# Nanobody side chains against a bacterial S4 domain protein

A loop phenylalanine, surrounded by glycines, aliphatic side chains and several charged residues, marks the site studied here on a bacterial RNA-binding S4 domain protein. The binder is a nanobody (VHH).

Target sequence: MTNQLLNDQQTTIKLAQFLKWKGLVRTGGEAKLRIQGGEVFVNGILETRRGRKLITGDQVTIDYETYEVQL

Starting nanobody: DVQLVESGGGLVQPGGSLRLSCAASGFTSSILGMGWFRQAPGKEREFIGAIIVSSGITFYAVSVKGRFTISRDNSKNTLYLQMNSLRPEDTAVYYCAAFTRTYDPDEPPNTYWGQGTLVTVSS

The predicted pose of the binder on its target:
Amino acid sequence: MTNQLLNDQQTTIKLAQFLKWKGLVRTGGEAKLRIQGGEVFVNGILETRRGRKLITGDQVTIDYETYEVQL
Amino acid sequence: DVQLVESGGGLVQPGGSLRLSCAASGFTSSILGMGWFRQAPGKEREFIGAIIVSSGITFYAVSVKGRFTISRDNSKNTLYLQMNSLRPEDTAVYYCAAFTRTYDPDEPPNTYWGQGTLVTVSS
Repeated sequence: MTNQLLNDQQTTIKLAQFLKWKGLVRTGGEAKLRIQGGEVFVNGILETRRGRKLITGDQVTIDYETYEVQL
Repeated sequence: DVQLVESGGGLVQPGGSLRLSCAASGFTSSILGMGWFRQAPGKEREFIGAIIVSSGITFYAVSVKGRFTISRDNSKNTLYLQMNSLRPEDTAVYYCAAFTRTYDPDEPPNTYWGQGTLVTVSS
């Protein structure tokens, strides 16, 4: 199934990249600080790894809102 | 010794209320967040809600939003779950979780689980 074009079409996305892509943080530095500071949950579990890989259907919570990953 | 001890479970009629408690003790690393999960027989464990310790921000699964409230007493290091308007589908074992900081940013936070407390909602 997967080839180079599908990988470039983001079958996964890193948590920090997702937050920037959705406009939930302004910079990679902000993403790093907030993720490593314990402000972000993935699927109800606290996540501090800014490189955590996300797939479609994952739910990311920051502040008061939960965002579903759709790739 | 790290311990999470849930209490307050029991039998309640539909529409009723229960308050669960989770006492945390023995933690040497900073607790970054705490949360509640539940597991009904034959089902996967379901996230209910959590609190971020540094900000006090709480958030909830859609299935319980508006009916359940999480709070935390910092002085007693105790997490609470106030459950209102209970329904038979809320019947489950409820688990407390705590998430602690690790020194290695490439490792996931440590997750600790309590033993669970049974909530049965039935006529």

All structures and changes in binding described here are computed predictions, not experimental observations. Numbering is sequential along each chain and follows no antibody scheme. Each variant is compared with the parent sequence, the best design up to that point, and all changes are in the binder.

## The CDR loops around target Phe41 and Leu46

In CDR1, Leu32 rests against target Leu46. What does L32V do?

Result: The variant ranks lower, and its position on the target is uncertain. Valine is shorter and branches nearer the backbone, so it may fail to reach Leu46.

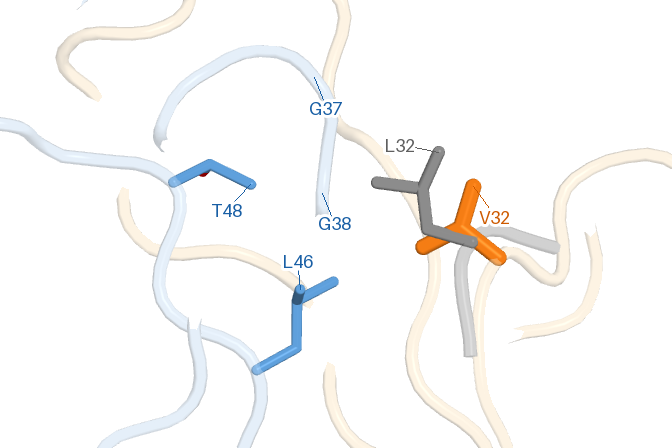
L32V is shown near target Gly38 and Leu46, with the old side chain gray, the new one orange and target residues blue. Each close-up shows one of several predicted models, with close polar atoms joined by dashes; a bond that most other predictions lack is treated as absent in the text.

Ile52 in CDR2 touches target Glu39 and Phe41, while Pro109 in CDR3 lies along target Leu46, Glu47 and Thr48. How does I52R/P109V fare?

Result: It ranks far lower, with no reliable model of the complex. Arginine could in principle pair with Glu39, but it may be too long for this space. The valine could also contribute.

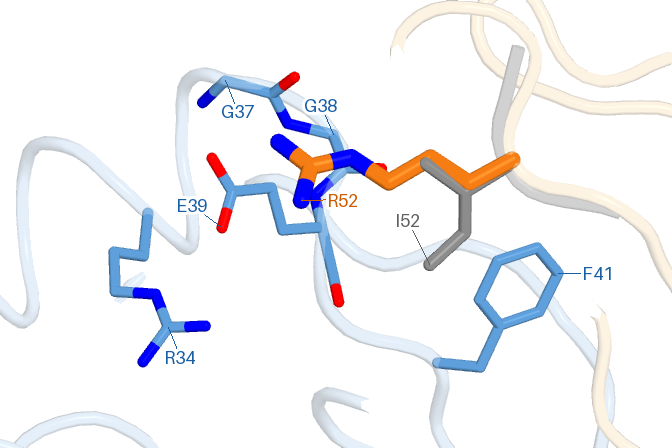
I52R is overlaid on the parent's pose beside target Glu39 and Phe41.

Binder Gly33 only grazes target Leu46, and binder Ile52 meets target Glu39 and Phe41. What follows from G33S/I52V?

Result: The pair is expected to hurt. Ser33 now touches Phe41, while Val52 keeps only Glu39. Binder Leu32 gains target Gly38, but framework residues Phe37 and Trp113 lose target Gly44 and Ile45, respectively. Adding a side chain at position 33 may shift the binder, though that change is not tested alone.

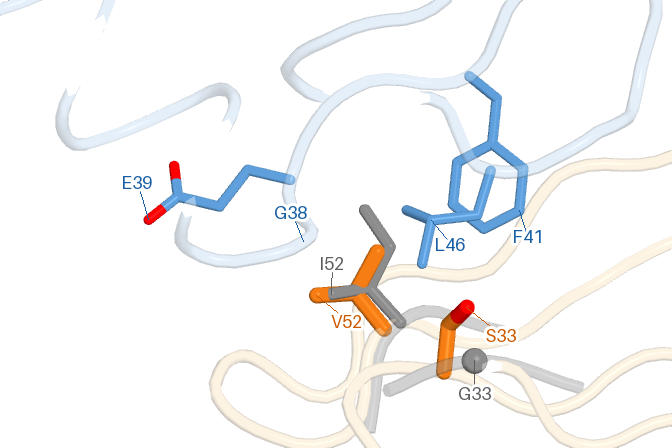
G33S/I52V appears with target Glu39, Phe41 and Leu46.

I52Y/P109F puts aromatic rings where the isoleucine meets target Glu39 and Phe41 and the proline meets target Leu46, Glu47 and Thr48. Where does it rank?

Result: It ranks far below the parent sequence, and no clear binding arrangement emerges. One or both rings probably crowd the interface.

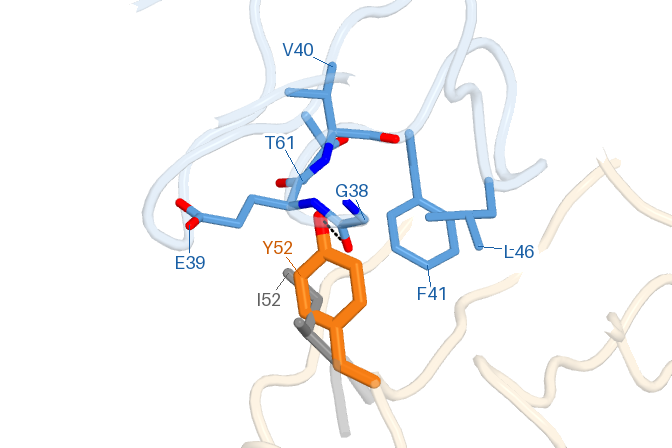
I52Y is drawn among target Glu39, Phe41 and Leu46.

## Contacts from target Gln36 to Tyr64

In CDR3, Arg101 hydrogen-bonds to the backbone of target Gln36, and Pro108 leans on target Arg49. What is the effect of R101F/P108S?

Result: This variant ranks lower and cannot be placed with confidence. Phenylalanine's side chain cannot donate the hydrogen bond, and serine may loosen the loop, so either could be responsible.

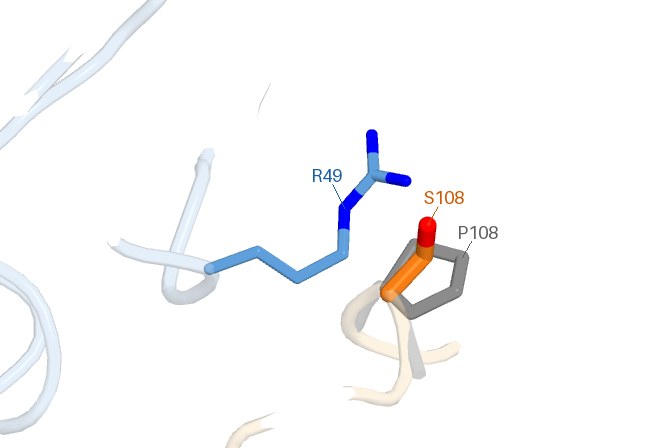
P108S is shown beside target Arg49.

Ile57 in CDR2 sits against target Tyr64. How does its isomer compare in I57L?

Result: The change is expected to hurt badly, and the modelled complex is unreliable. Size and hydrophobicity hardly differ, which suggests that isoleucine's branching near the backbone matters, although no contacts explain so large a drop.

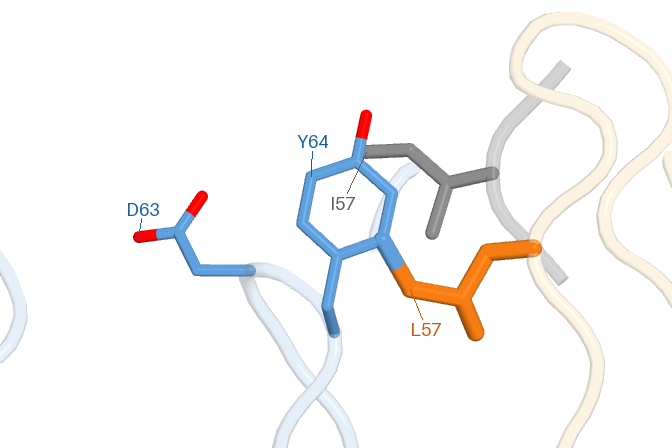
I57L appears next to target Asp63 and Tyr64.

Binder Pro108 contacts the positively charged target Arg49. What happens with P108D?

Result: The variant ranks lower. Asp108 stays against Arg49 and forms a salt bridge with it, but also approaches the negatively charged target Glu47. That repulsion, perhaps with the loss of proline's rigidity, seems to outweigh the new pairing.

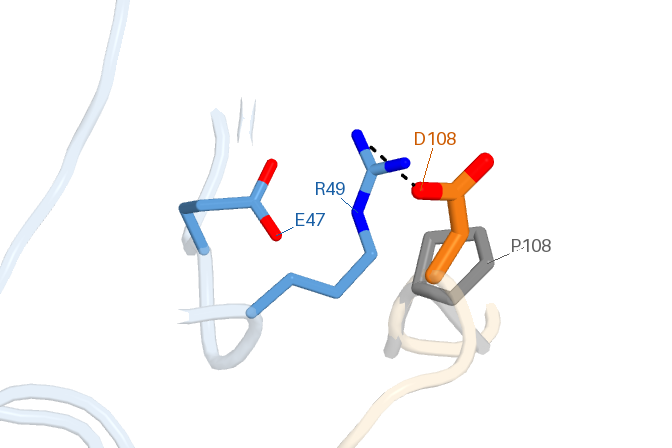
P108D is drawn with target Glu47 and Arg49.

Phe99 in CDR3 nestles against target Phe41, Ile45 and Leu46, whereas binder Asp106 just brushes target Arg49. How does F99L/D106I compare?

Result: It ranks far lower, leaving the binding geometry unresolved. Leucine probably covers the hydrophobic patch less fully than the ring does, though replacing the aspartate may also carry a cost.

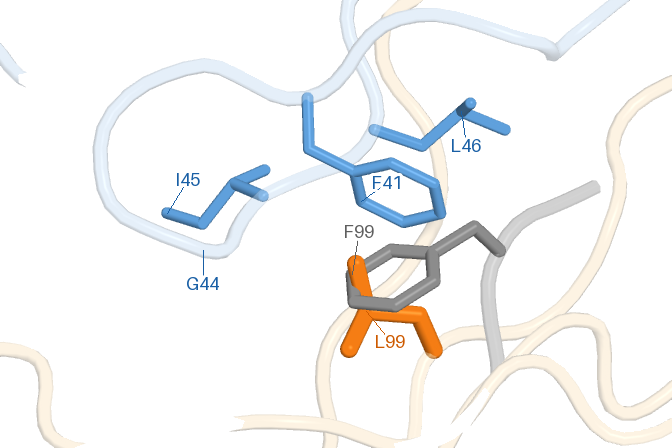
F99L is shown facing target Phe41, Ile45 and Leu46.

## The CDR2 and CDR3 surfaces

Neither Ser54 in CDR2 nor Thr100 in CDR3 touches the target consistently. What does S54R/T100V do?

Result: This variant ranks higher and becomes the parent sequence. Arg54 forms a salt bridge with target Glu39, Val100 makes no lasting contact, and binder Pro109 loses target Glu47. The salt bridge is a plausible reason, but an indirect effect of the valine cannot be excluded.

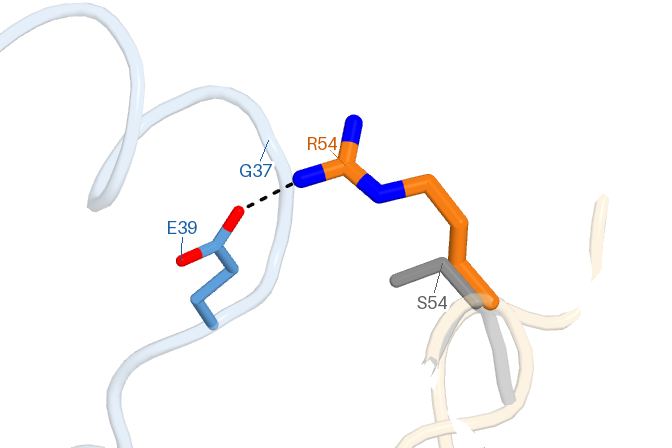
S54R appears with target Gly37 and Glu39.

Binder Phe59 covers target Phe41 and Thr61, and binder Arg101 hydrogen-bonds to the backbone of target Gln36. Where does F59P/R101F rank?

Result: It ranks far lower and yields no trustworthy complex. The pair removes both an aromatic contact and a hydrogen-bond donor, and proline may also distort the backbone at the end of CDR2.

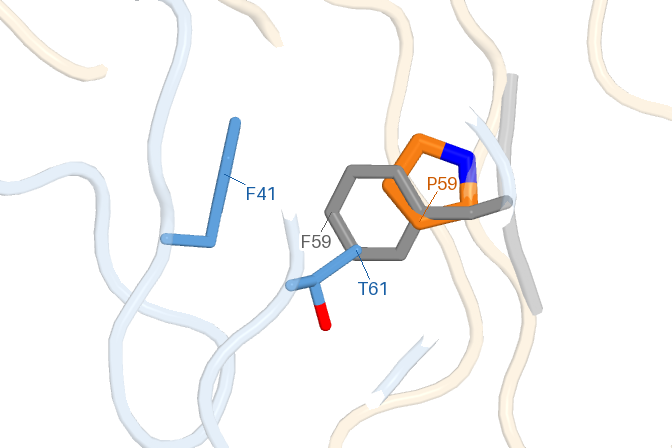
F59P is superimposed on the parent's pose near target Phe41 and Thr61.

Binder Ala50 and Phe59 both touch target Phe41, with Phe59 also reaching target Thr61. What comes of A50I/F59T?

Result: A large loss of binding is predicted, and the binder's placement is uncertain. Isoleucine may crowd Phe41 from one side while threonine leaves it uncovered on another.

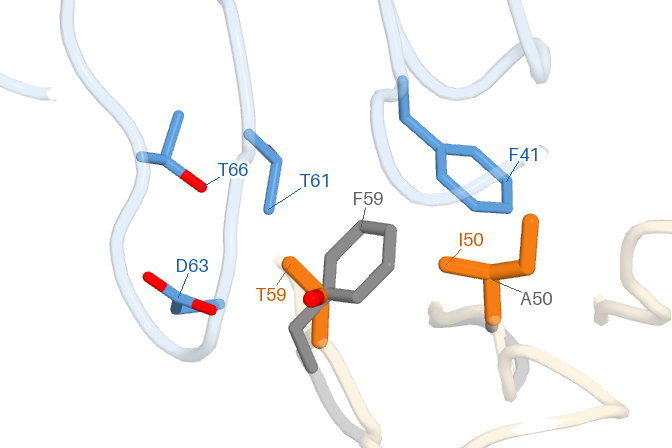
A50I/F59T is laid over the parent's pose by target Phe41 and Thr61.

Binder Arg101 bonds to the backbone of target Gln36, while binder Glu107 skims target Thr48 and Arg49. How does R101F/E107Y fare?

Result: The variant ranks far lower, without a dependable pose. Every variant containing R101F ranks below its parent, which points to the lost hydrogen bond, although each also carries a second change.

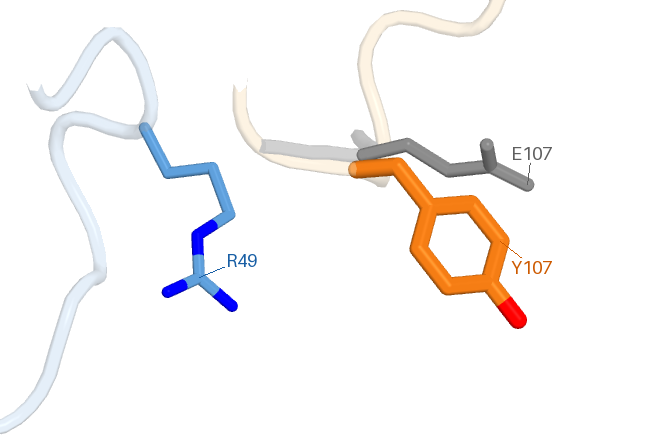
E107Y is shown near target Arg49.

Binder Ile57 rests on target Tyr64, and binder Tyr103 has no regular partner on the target. What is the effect of I57S/Y103E?

Result: These changes are expected to hurt greatly, and new contacts cannot be assigned. Small, polar serine probably offers Tyr64 too little surface, consistent with the sensitivity seen in I57L.

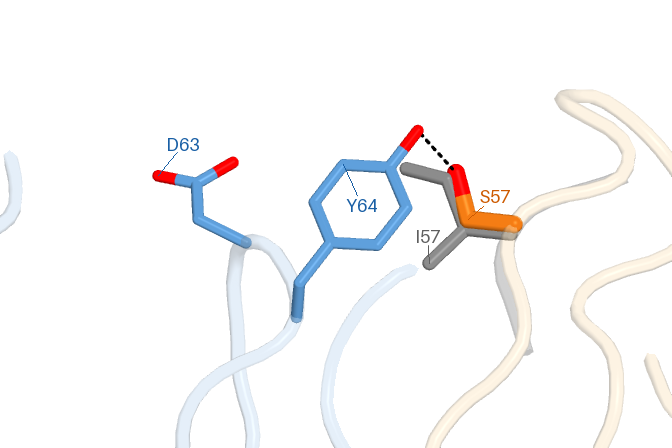
I57S is drawn beside target Asp63 and Tyr64.

## Around target Gly38, Glu39 and Leu46

In the current parent sequence, Pro109 lies against target Leu46 and Thr48. What does P109A do?

Result: It ranks higher and is carried forward. Ala109 only brushes those two residues, while binder Leu32 gains contact with target Gly38. A smaller, less constrained residue may let the binder settle more closely elsewhere.

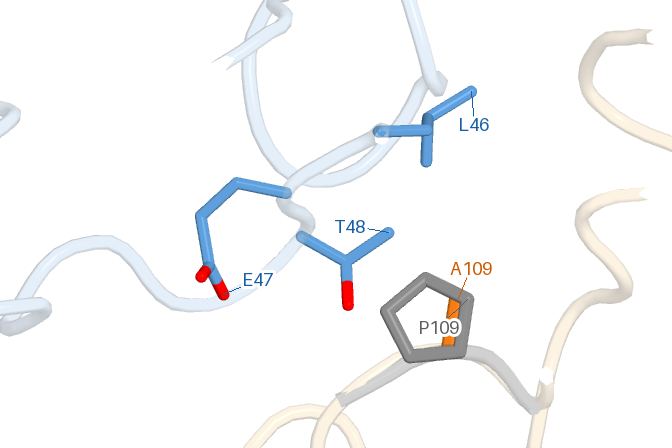
P109A appears alongside target Leu46, Glu47 and Thr48.

Binder Leu32 now spans target Gly38 and Leu46, and binder Phe99 meets target Phe41, Ile45 and Leu46. How does exchanging them, L32F/F99L, turn out?

Result: The swap ranks far lower and gives no convincing complex. Composition is unchanged, so placement seems to matter: a ring may be too bulky at 32, and leucine too small at 99.

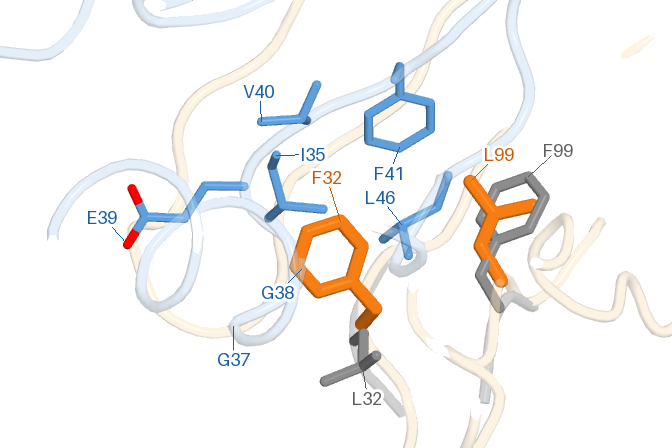
L32F/F99L is overlaid on the parent's pose near target Gly38, Phe41 and Leu46.

Binder Arg54 lies against target Glu39 in a salt bridge, and binder Arg101 hydrogen-bonds to the backbone of target Gln36. What follows from R54V/R101S?

Result: The pair is expected to hurt severely. Val54 scarcely reaches target Gly37 and Glu39, and Ser101 has no stable contact. Both polar links are gone, which likely explains the drop, though their shares cannot be separated.

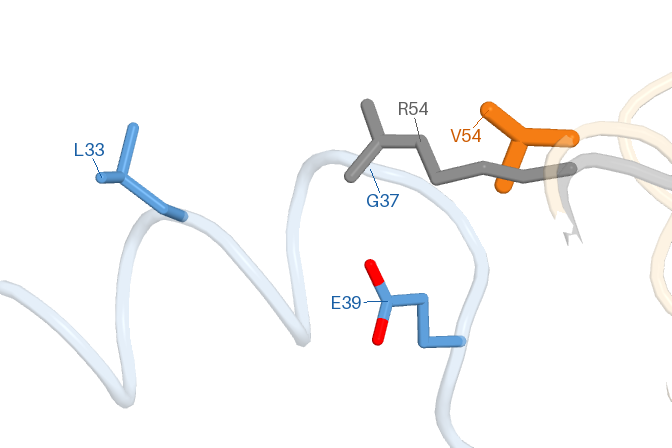
R54V is shown with target Leu33, Gly37 and Glu39.

Binder Ile52 contacts target Glu39 and Phe41, while binder Tyr103 makes no consistent contact. Where does I52V/Y103E rank?

Result: It ranks higher and becomes the parent sequence. Val52 keeps Glu39 but loses Phe41, and Glu103 finds no lasting partner, so the contacts do not explain the gain. Each change also occurs in a lower-ranked variant, suggesting that G33S and I57S cause those losses or that the surrounding sequence matters.

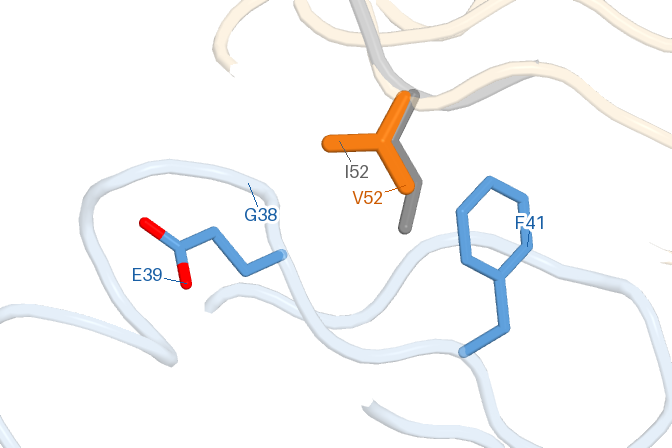
I52V is drawn near target Gly38, Glu39 and Phe41.

## The whole interface

The best design carries I52V/S54R/T100V/Y103E/P109A. It ranks far higher than the starting nanobody, and its interface is predicted with confidence.

Final sequence: DVQLVESGGGLVQPGGSLRLSCAASGFTSSILGMGWFRQAPGKEREFIGAIVVRSGITFYAVSVKGRFTISRDNSKNTLYLQMNSLRPEDTAVYYCAAFVRTEDPDEPANTYWGQGTLVTVSS

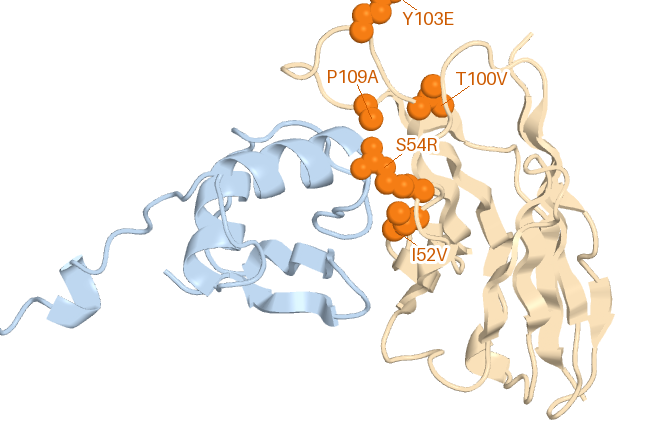
The whole final complex shows the target in pale blue and the binder in pale orange, with side chains that differ from the start as orange spheres.

The predictions favor a closely fitted hydrophobic surface over target Phe41, Ile45 and Leu46. The binder supplies it with aromatic rings at 59 and 99, a small alanine at 50 and leucine at 32. Framework Phe37 and Phe47 extend that surface to target Ile45 and Gly44, respectively. Binder Ile57 rests on target Asp63 and Tyr64, where even leucine is a poor substitute.

Around this core, the predictions favor long, positively charged binder side chains: Arg54 to pair with target Glu39, and Arg101 to reach the backbone of target Gln36. Binder Pro105 also lies against Gln36, and binder Pro108 against target Arg49. Compact residues suit binder positions 52 and 109, here valine and alanine.

The rankings argue against bulky residues at 52 and 109, against giving up the rings at 59 and 99 or the two arginines, and against an acid at 108, close to target Glu47. The evidence is most direct at binder positions 32, 57, 108 and 109, where single changes isolate the predicted effect.